Comparing minibinder variants against OmpR

The surface of OmpR covered by this binder is a small hydrophobic patch, built from helical leucine, valine and isoleucine side chains and bordered by charged residues and a loop. OmpR is a bacterial DNA-binding transcriptional regulator, and the binder was a helical miniprotein of 73 residues.

Target sequence: MQENYKILVVDDDMRLCALLERYLTEQGFQVRSVANAEQMDRLLTRESFHLMVLDLMLPGEDGLSICRRLRSQSNPMPIIMVTAKGEEVDRIVGLEIGADDYIPKPFNPRELLARIRAVLRRQANETARRTVTGRGGNCFR

Starting binder sequence: PISPRTKQKLIDYMRRLAAAMRATGQHRASEQLLELARRYEAGRLRLRPVALAIVDHYSAYHRHLRRHGLPLQ

Predicted structure:
């Protein structure tokens, strides 16, 4: 199971948030949800998360602005964007500014789960590939 | 790399956003975005600067609407 993985859902659709909280908790994740950027920022000052599911169409600060802002602060937390806007442009722009994946609404929760697992797996592999140059000096692999 | 079709969709998107910004009073920002669209069409910009500009203008447009009590478009 995905022990210790915490997922943050940022979406103002309370029914979707409740569904995702229940479904992902059943899959072994710890899940929190907030409805907007202000709530998100307050929560992030107190807790860290392994992945964010971020709605593009939020009241107040939109999801693209949030994603860009987090990346400008060098926050590497994986972000999967979700949106009712299915335009190719939103996906291209989102991925280009630093989102890790994208899924159009409506989506099957199983598809979101698969994308969450894929993104977390990629991050774990990238961390494992990091090397420490110059240490040891022996034939070490 | 993006296809010519996708590139055209990005240009069209910038033009639509610029028109919305002009219609709601953000004339300077609208003109700046149209210039970026022209530069991108001419091959003078790469994708990343275009994406960043789209996000900046999109966010500025929505902040403007909210600040002035204007309806979202």
């Amino acid at each position: 199971m995905q022990e210790n993985y915490k997922i943050l859902v940022v979406d103002d659709d309370m029914r979707l948030c409740a569904l995702l909280e229940r479904y992902l908790t059943e899959q072994g994740f710890q899940v929190r949800s907030v409805a907007n950027a202000e709530q998100m920022d307050r929560l992030l000052t107190r807790e860290s998360f392994h992945l964010m599911v971020l709605d593009l169409m939020l009241p107040g600060e939109d999801g693209l602005s949030i994603c860009r802002r987090l990346r400008s602060q060098s926050n590497p937390m994986p972000i999967i964007m979700v949106t009712a806007k299915g335009e190719e442009v939103d996906r291209i722009v989102g991925l280009e500014i630093g989102a890790d994946d994208y899924i159009p609404k409506p989506f099957n929760p199983r598809e979101l789960l698969a994308r969450i697992r894929a993104v977390l797996r990629r991050q774990a592999n990238e961390t494992a590939r990091r090397t420490v140059t110059g240490r040891g000096g022996n034939c070490f692999r | 790399p993006i296809s010519p079709r996708t590139k055209q969709k990005l240009i069209d998107y910038m033009r639509r956003l610029a028109a919305a910004m002009r219609a709601t009073g953000q004339h300077r920002a609208s003109e700046q975005l149209l210039e970026l669209a022209r530069r991108y069409e001419a091959g003078r910009l790469r994708l990343r600067p275009v994406a960043l500009a789209i996000v900046d203008h999109y966010s500025a447009y929505h902040r403007h609407l909210r600040r002035h009590g204007l309806p979202l478009q």

In the starting model, the binder's first helix lay against target residues E88, V89 and I92. Its third helix ran across the target's I92, V93, E96 and I97 and on to L64, R68 and D62. Every structure here was predicted, and every outcome was inferred from those predictions, with nothing measured. In each round, a script made one or more edits to the best design so far, and the variant was ranked against that design.

1. The first edit was A51L, in the binder's third helix, where alanine sat against target residues V93 and E96. The variant ranked far lower than the start and could not be placed on the target with confidence. With no reliable contacts to inspect, the likeliest reading is that a space suited to a methyl group had no room for leucine.

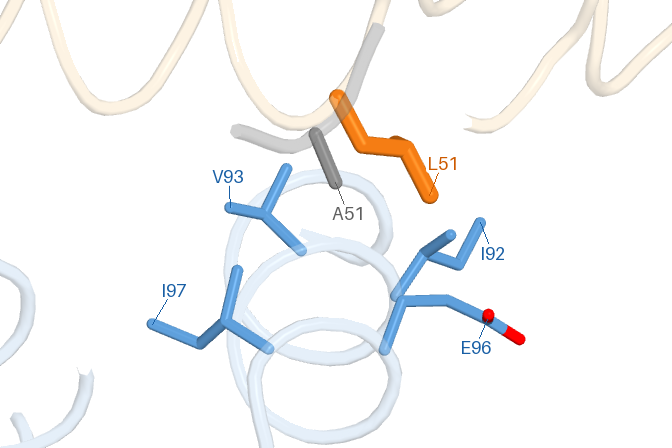
A51L beside target I92, V93, E96 and I97, with the old side chain in gray, the new one in orange and target residues in blue. Each close-up shows one of several predicted models, with close polar atoms joined by dashes; the text follows the consensus of the predictions, so the two can differ.

2. T6Q changed a first-helix threonine that hydrogen-bonded to target E88 and rested against both it and I92. This design ranked higher, and the edit was carried forward. Glutamine made the same contacts, while binder L10 gained a contact with target I92 and binder V55 lost one with target R68. A subtle change in seating may have helped, but the contacts offer no clear explanation.

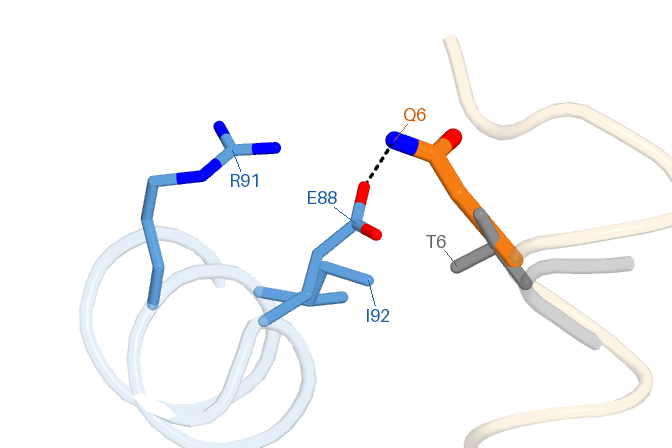
T6Q with target residues E88, R91 and I92.

3. V55R put arginine in place of a third-helix valine that nestled against the target's L64 and I97. The result ranked far lower. Arginine still reached both residues, but it also pressed against target R68, bringing two positive charges together. Binder L52 lost its backbone hydrogen bond to that arginine, and binder Y58 came away from target D62. Charge repulsion and extra bulk at a hydrophobic site probably both counted against it.

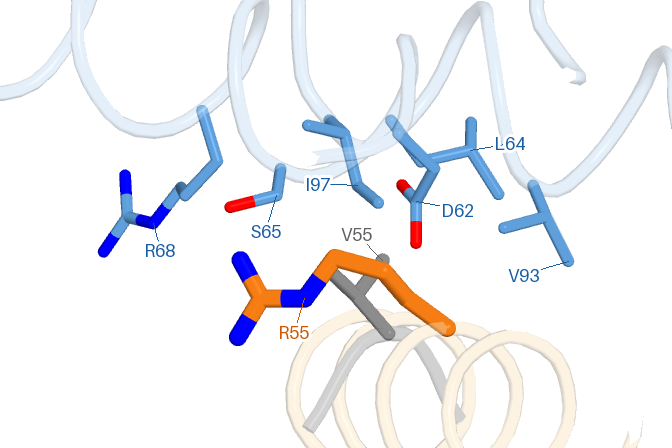
V55R among target residues D62, L64, S65, R68, V93 and I97.

4. This round combined Q6F, L10I and R48H. Binder Q6 had hydrogen-bonded to target E88, L10 had touched target V89 and I92, and R48 had hydrogen-bonded to the backbone of target E96. Together the edits ranked far lower. Phenylalanine lay against target E88 and I92 without a hydrogen bond, isoleucine reached only target V89, and histidine bonded to target E96 but no longer to its backbone. Any of these losses could have mattered, and a new hydrogen bond from binder Y13 to target D90 did not rescue the design.

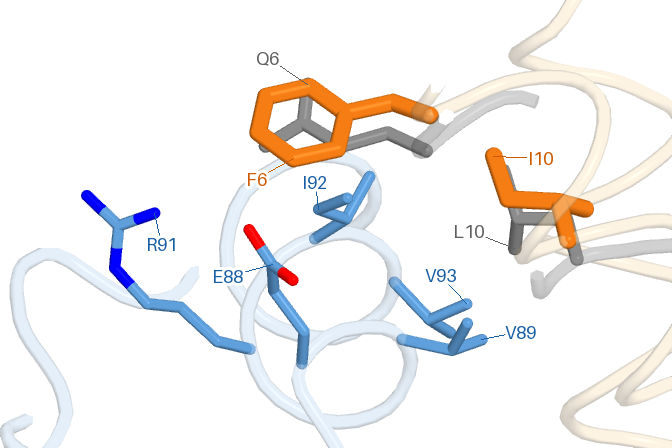
Q6F and L10I with target residues E88, V89, R91, I92 and V93.

5. A51P replaced the alanine facing target V93 and E96, and the design ranked far lower. Proline kept both neighbors, but contacts disappeared between binder L10 and target V89, binder L47 and target I92, and the packing of binder R48 against target E96 went too. Proline cannot donate a backbone hydrogen bond, so it may have distorted the third helix at a closely fitted spot.

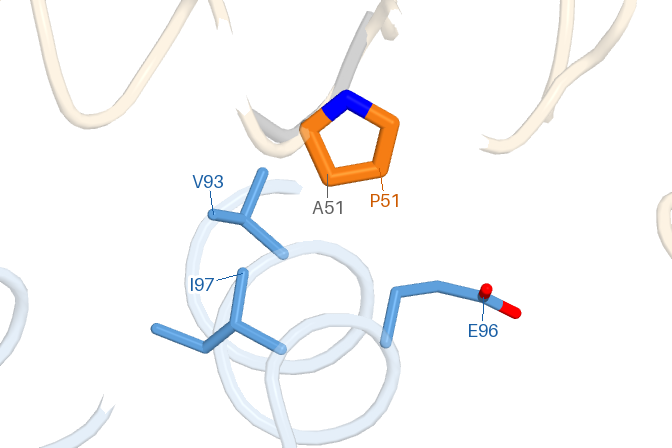
A51P next to target residues V93, E96 and I97.

6. R66T altered an arginine late in the third helix that only grazed target G60. The ranking hardly moved, and the edit was not kept. Threonine made no lasting contact with the target, which suggests that the arginine's light touch had been worth little.

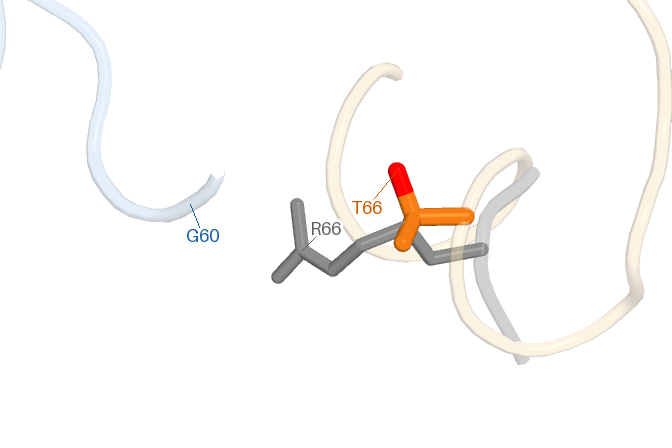
R66T with target residue G60.

7. Q6E put a negative charge where glutamine had hydrogen-bonded to target E88 and leaned on it and I92. The variant ranked about level with the best design so far, so glutamine stayed. Glutamate still touched target I92 and formed a salt bridge with target R91, but it also sat near the negative charge of target E88. The attraction and repulsion may have roughly cancelled.

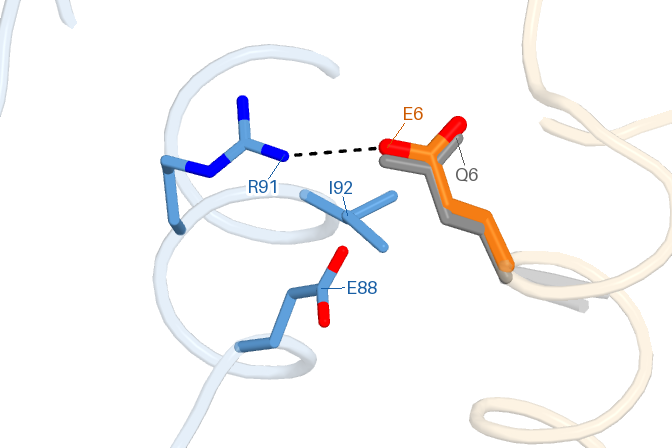
Q6E beside target residues E88, R91 and I92.

8. K9N, R48Y and V55Y came together. Binder K9 had formed a salt bridge with target E88, R48 had bonded to the backbone of target E96, and V55 had fitted against target L64 and I97. The combination ranked far lower. Asparagine reduced the salt bridge to a hydrogen bond, while binder Y48 stayed against target E96 with a backbone hydrogen bond. Binder Y55 spread onto target S65 and D62 and bonded to the latter, which lost its contacts with binder Y58 and S59. Crowding by this ring is plausible, although the three edits cannot be separated.

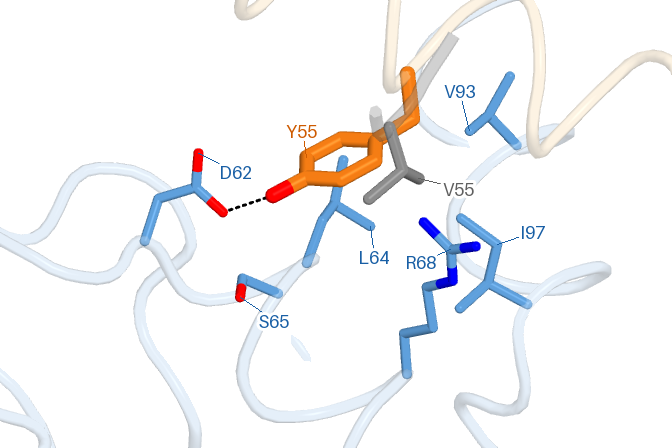
V55Y among target residues D62, L64, S65, R68, V93 and I97.

9. L47N exchanged a third-helix leucine spanning target I92 and E96 for a polar residue of similar size. It ranked lower. Asparagine retained only target E96, and the first helix also lost contacts, between binder L10 and target V89 and between binder R16 and target E87. Leucine's nonpolar tip probably suits the target's isoleucine better than an amide does.

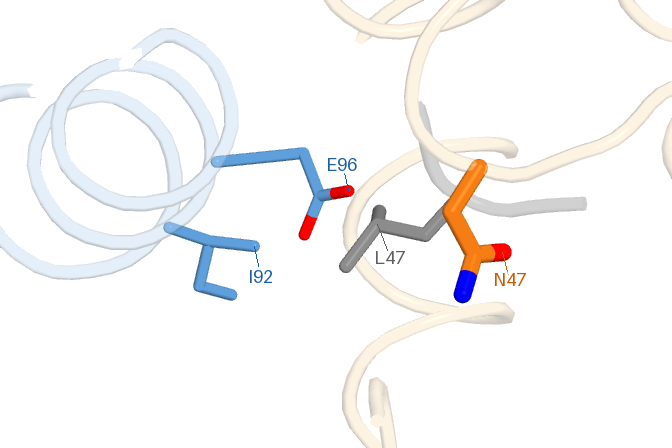
L47N with target residues I92 and E96.

10. L52K changed a third-helix leucine that lay along target R68 and hydrogen-bonded to it through the binder's backbone. This variant also ranked lower. Lysine stayed against the arginine without that bond, and binder R48 traded its hydrogen bond to the backbone of target E96 for a salt bridge with the side chain. A positive residue may be a poor neighbor for target R68, and the shift at binder R48 could have added to the cost.

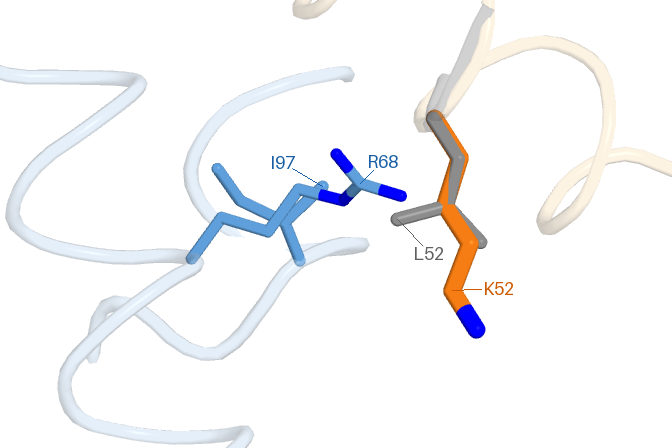
L52K alongside target residues R68 and I97.

11. S59A removed a third-helix hydroxyl that hydrogen-bonded to target D62. The variant ranked higher and became the best design so far. Alanine only brushed target D62 and S65, but binder V55 regained target R68 and binder H62 formed a hydrogen bond to the backbone of target G60. The backbone bond from binder L52 to target R68 was lost. Alanine favors a helix more than serine does, and it may have let this stretch settle better against the target's loop.

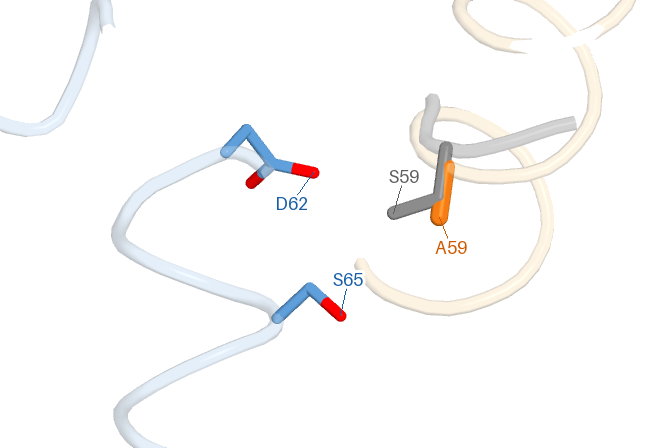
S59A near target residues D62 and S65.

12. Q6S shortened the glutamine that bonded to target E88 and touched target I92. The ranking was essentially unchanged, and glutamine was retained. Serine preserved the hydrogen bond but did not reach the isoleucine, so that contact seemed dispensable here. Side-chain length alone is therefore an unlikely explanation for glutamine's earlier advantage over threonine.

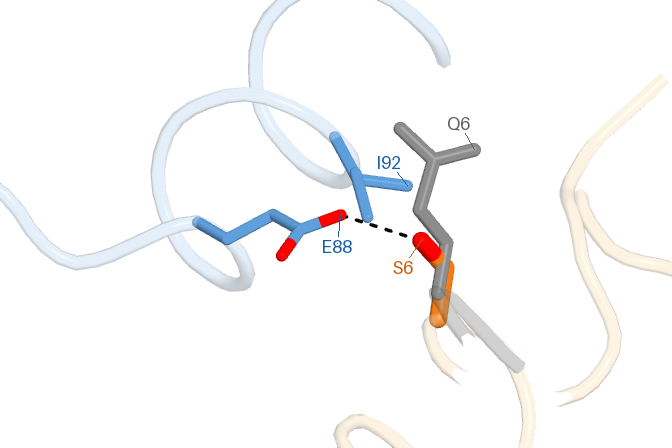
Q6S with target residues E88 and I92.

13. L10F, L47V and D56N were made at once. Binder L10 had touched target V89 and I92, L47 had touched target I92 and E96, and D56 had formed a salt bridge with target R68. The design ranked far lower, and the prediction gave no dependable arrangement of the complex. Reshaping two hydrophobic contacts while removing a charge pair may have been too disruptive, but no single edit can be blamed.

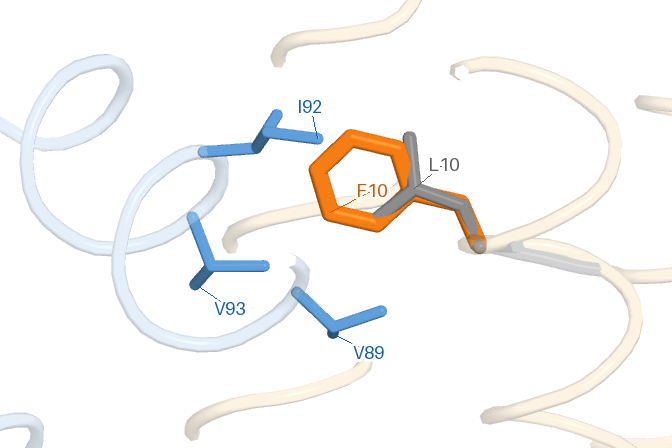
L10F with target V89, I92 and V93, shown with the variant laid onto the earlier design's pose.

14. I11L swapped a first-helix isoleucine that had no consistent contact with the target. The two designs ranked about the same, and isoleucine stayed. Leucine did not engage the target either, and such a conservative exchange presumably disturbed little within the binder.

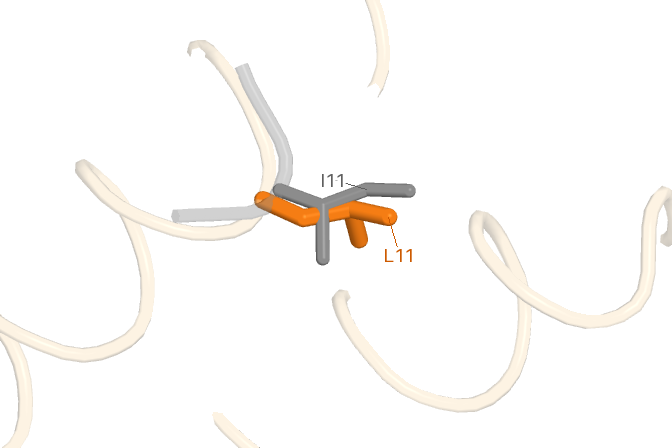
I11L, with no target residue near enough to be drawn.

15. K9A trimmed away the first-helix lysine that paired with target E88. The variant ranked roughly level and was not carried forward. Alanine made only glancing contact with target V89, so the salt bridge had gone at no evident cost. Charge pairs at the edge of an interface often add little because water competes for both partners, which may have been the case here.

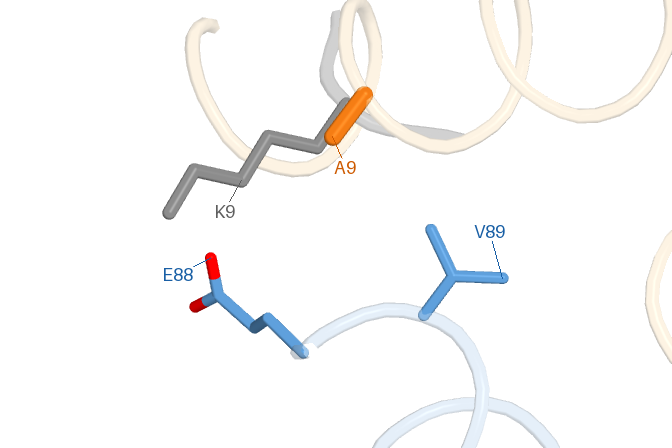
K9A beside target residues E88 and V89.

16. Y13A, L36V and H62R placed one edit in each helix. Binder Y13 had rested on target V89, L36 had no regular target contact, and H62 had bonded to the backbone of target G60. The set ranked higher, and all three edits were kept. Alanine still touched target V89, and valine remained off the interface. Arginine hydrogen-bonded to the backbones of both target L58 and G60 and lay against target D62. Meanwhile, binder L10 lost target V89, and binder R16 lost its salt bridge to target E87. Arginine's reach and multiple donors suit a loop with available carbonyls and a nearby acid, making it a plausible contributor, though the edit was never tested alone.

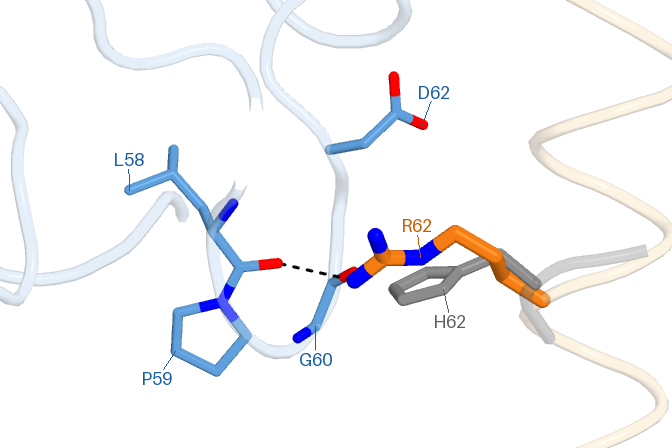
H62R with target residues L58, P59, G60 and D62.

17. R48V replaced the arginine early in the third helix that lay against target E96 and bonded to its backbone. This single edit ranked far lower. Valine still touched the glutamate, but its side chain could not supply the hydrogen bond. That bond probably anchors this end of the helix, and valine's weaker preference for helices may also have played a part.

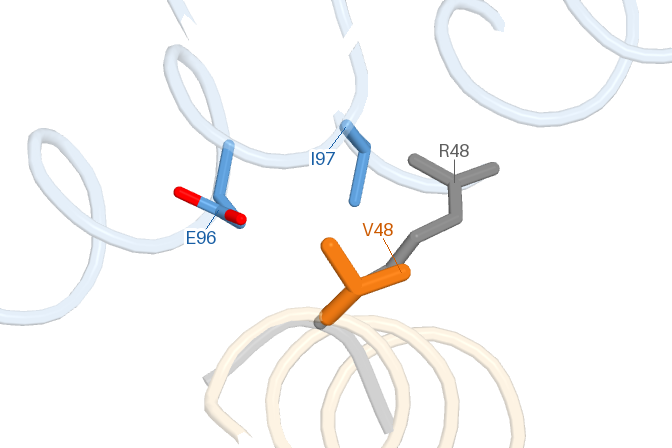
R48V next to target residues E96 and I97.

18. R66N changed an arginine that by now rested on target G60 and hydrogen-bonded to its backbone. There was no real change in rank, so arginine remained. Asparagine had no stable target contact. As with threonine earlier, giving up this contact cost little, perhaps because binder R62 already held the same loop.

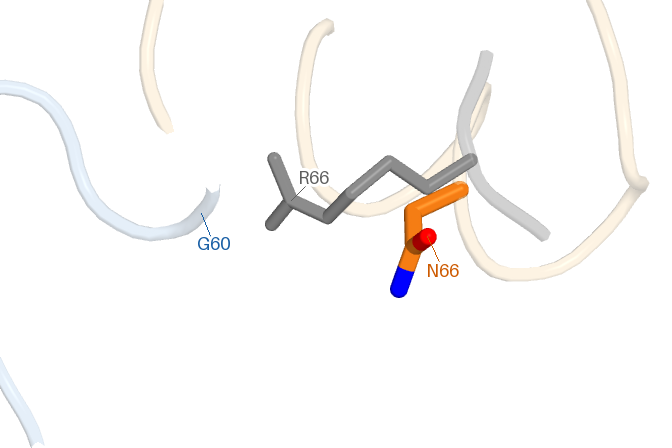
R66N with target residue G60.

19. R62P substituted proline for the arginine that bonded to the backbones of target L58 and G60 and leaned on target D62. The design ranked lower. Proline made no persistent contact with the target, and binder D56 fitted less closely against target R68, although binder R5 gained a salt bridge with target E88. The lost loop bonds and the strain of proline within a helix are both reasonable explanations.

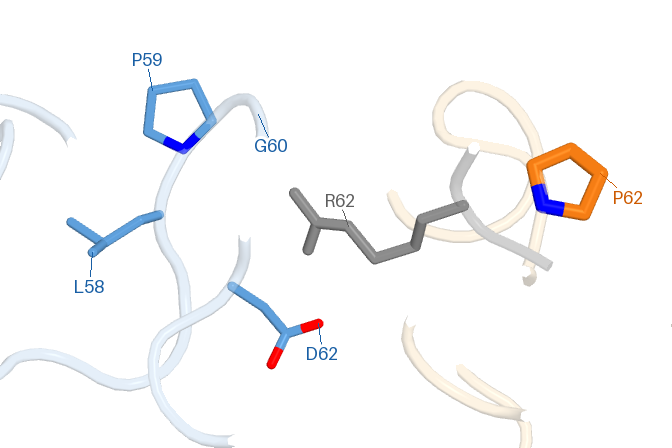
R62P beside target residues L58, P59, G60 and D62.

The best design overall was the one from round 16, carrying T6Q, Y13A, L36V, S59A and H62R. It ranked far higher than the start, and its interface was predicted with confidence.

Final binder sequence: PISPRQKQKLIDAMRRLAAAMRATGQHRASEQLLEVARRYEAGRLRLRPVALAIVDHYAAYRRHLRRHGLPLQ

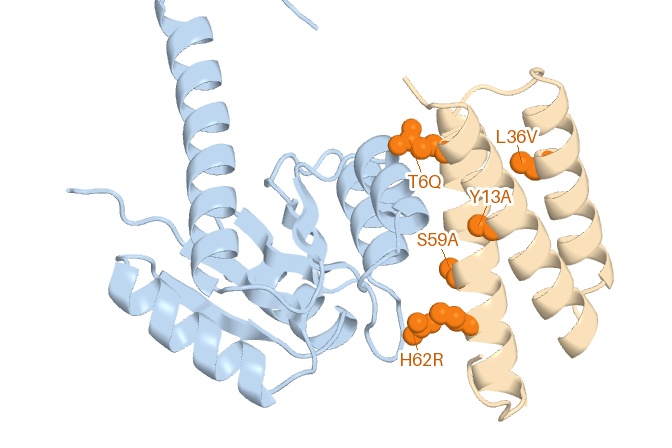
The final complex, with the target in pale blue, the binder in pale orange and side chains that differ from the start as orange spheres.

Against this face of OmpR, the predictions favor a binder whose third helix carries the interface with closely fitted nonpolar side chains. That means alanine at position 51 against target V93 and E96, valine at 55 against target L64 and I97, leucine at 47 against target I92, and leucine at 52 along target R68. They also favor arginines at 48 and 62 that reach the target's backbone, at E96 and at L58 and G60 respectively, along with alanine over serine at 59. Binder D56 paired with target R68 and binder L10 touched target I92 in the best design, though neither was edited alone.

The predictions leave more freedom at binder positions 9, 11 and 66, and position 6 accepted glutamine, glutamate or serine about equally. They argue against extra bulk at 51, a large or positive side chain at 55, lysine at 52 beside the target's R68, a small polar residue at 47, a short nonpolar one at 48, and proline where the third helix meets the target.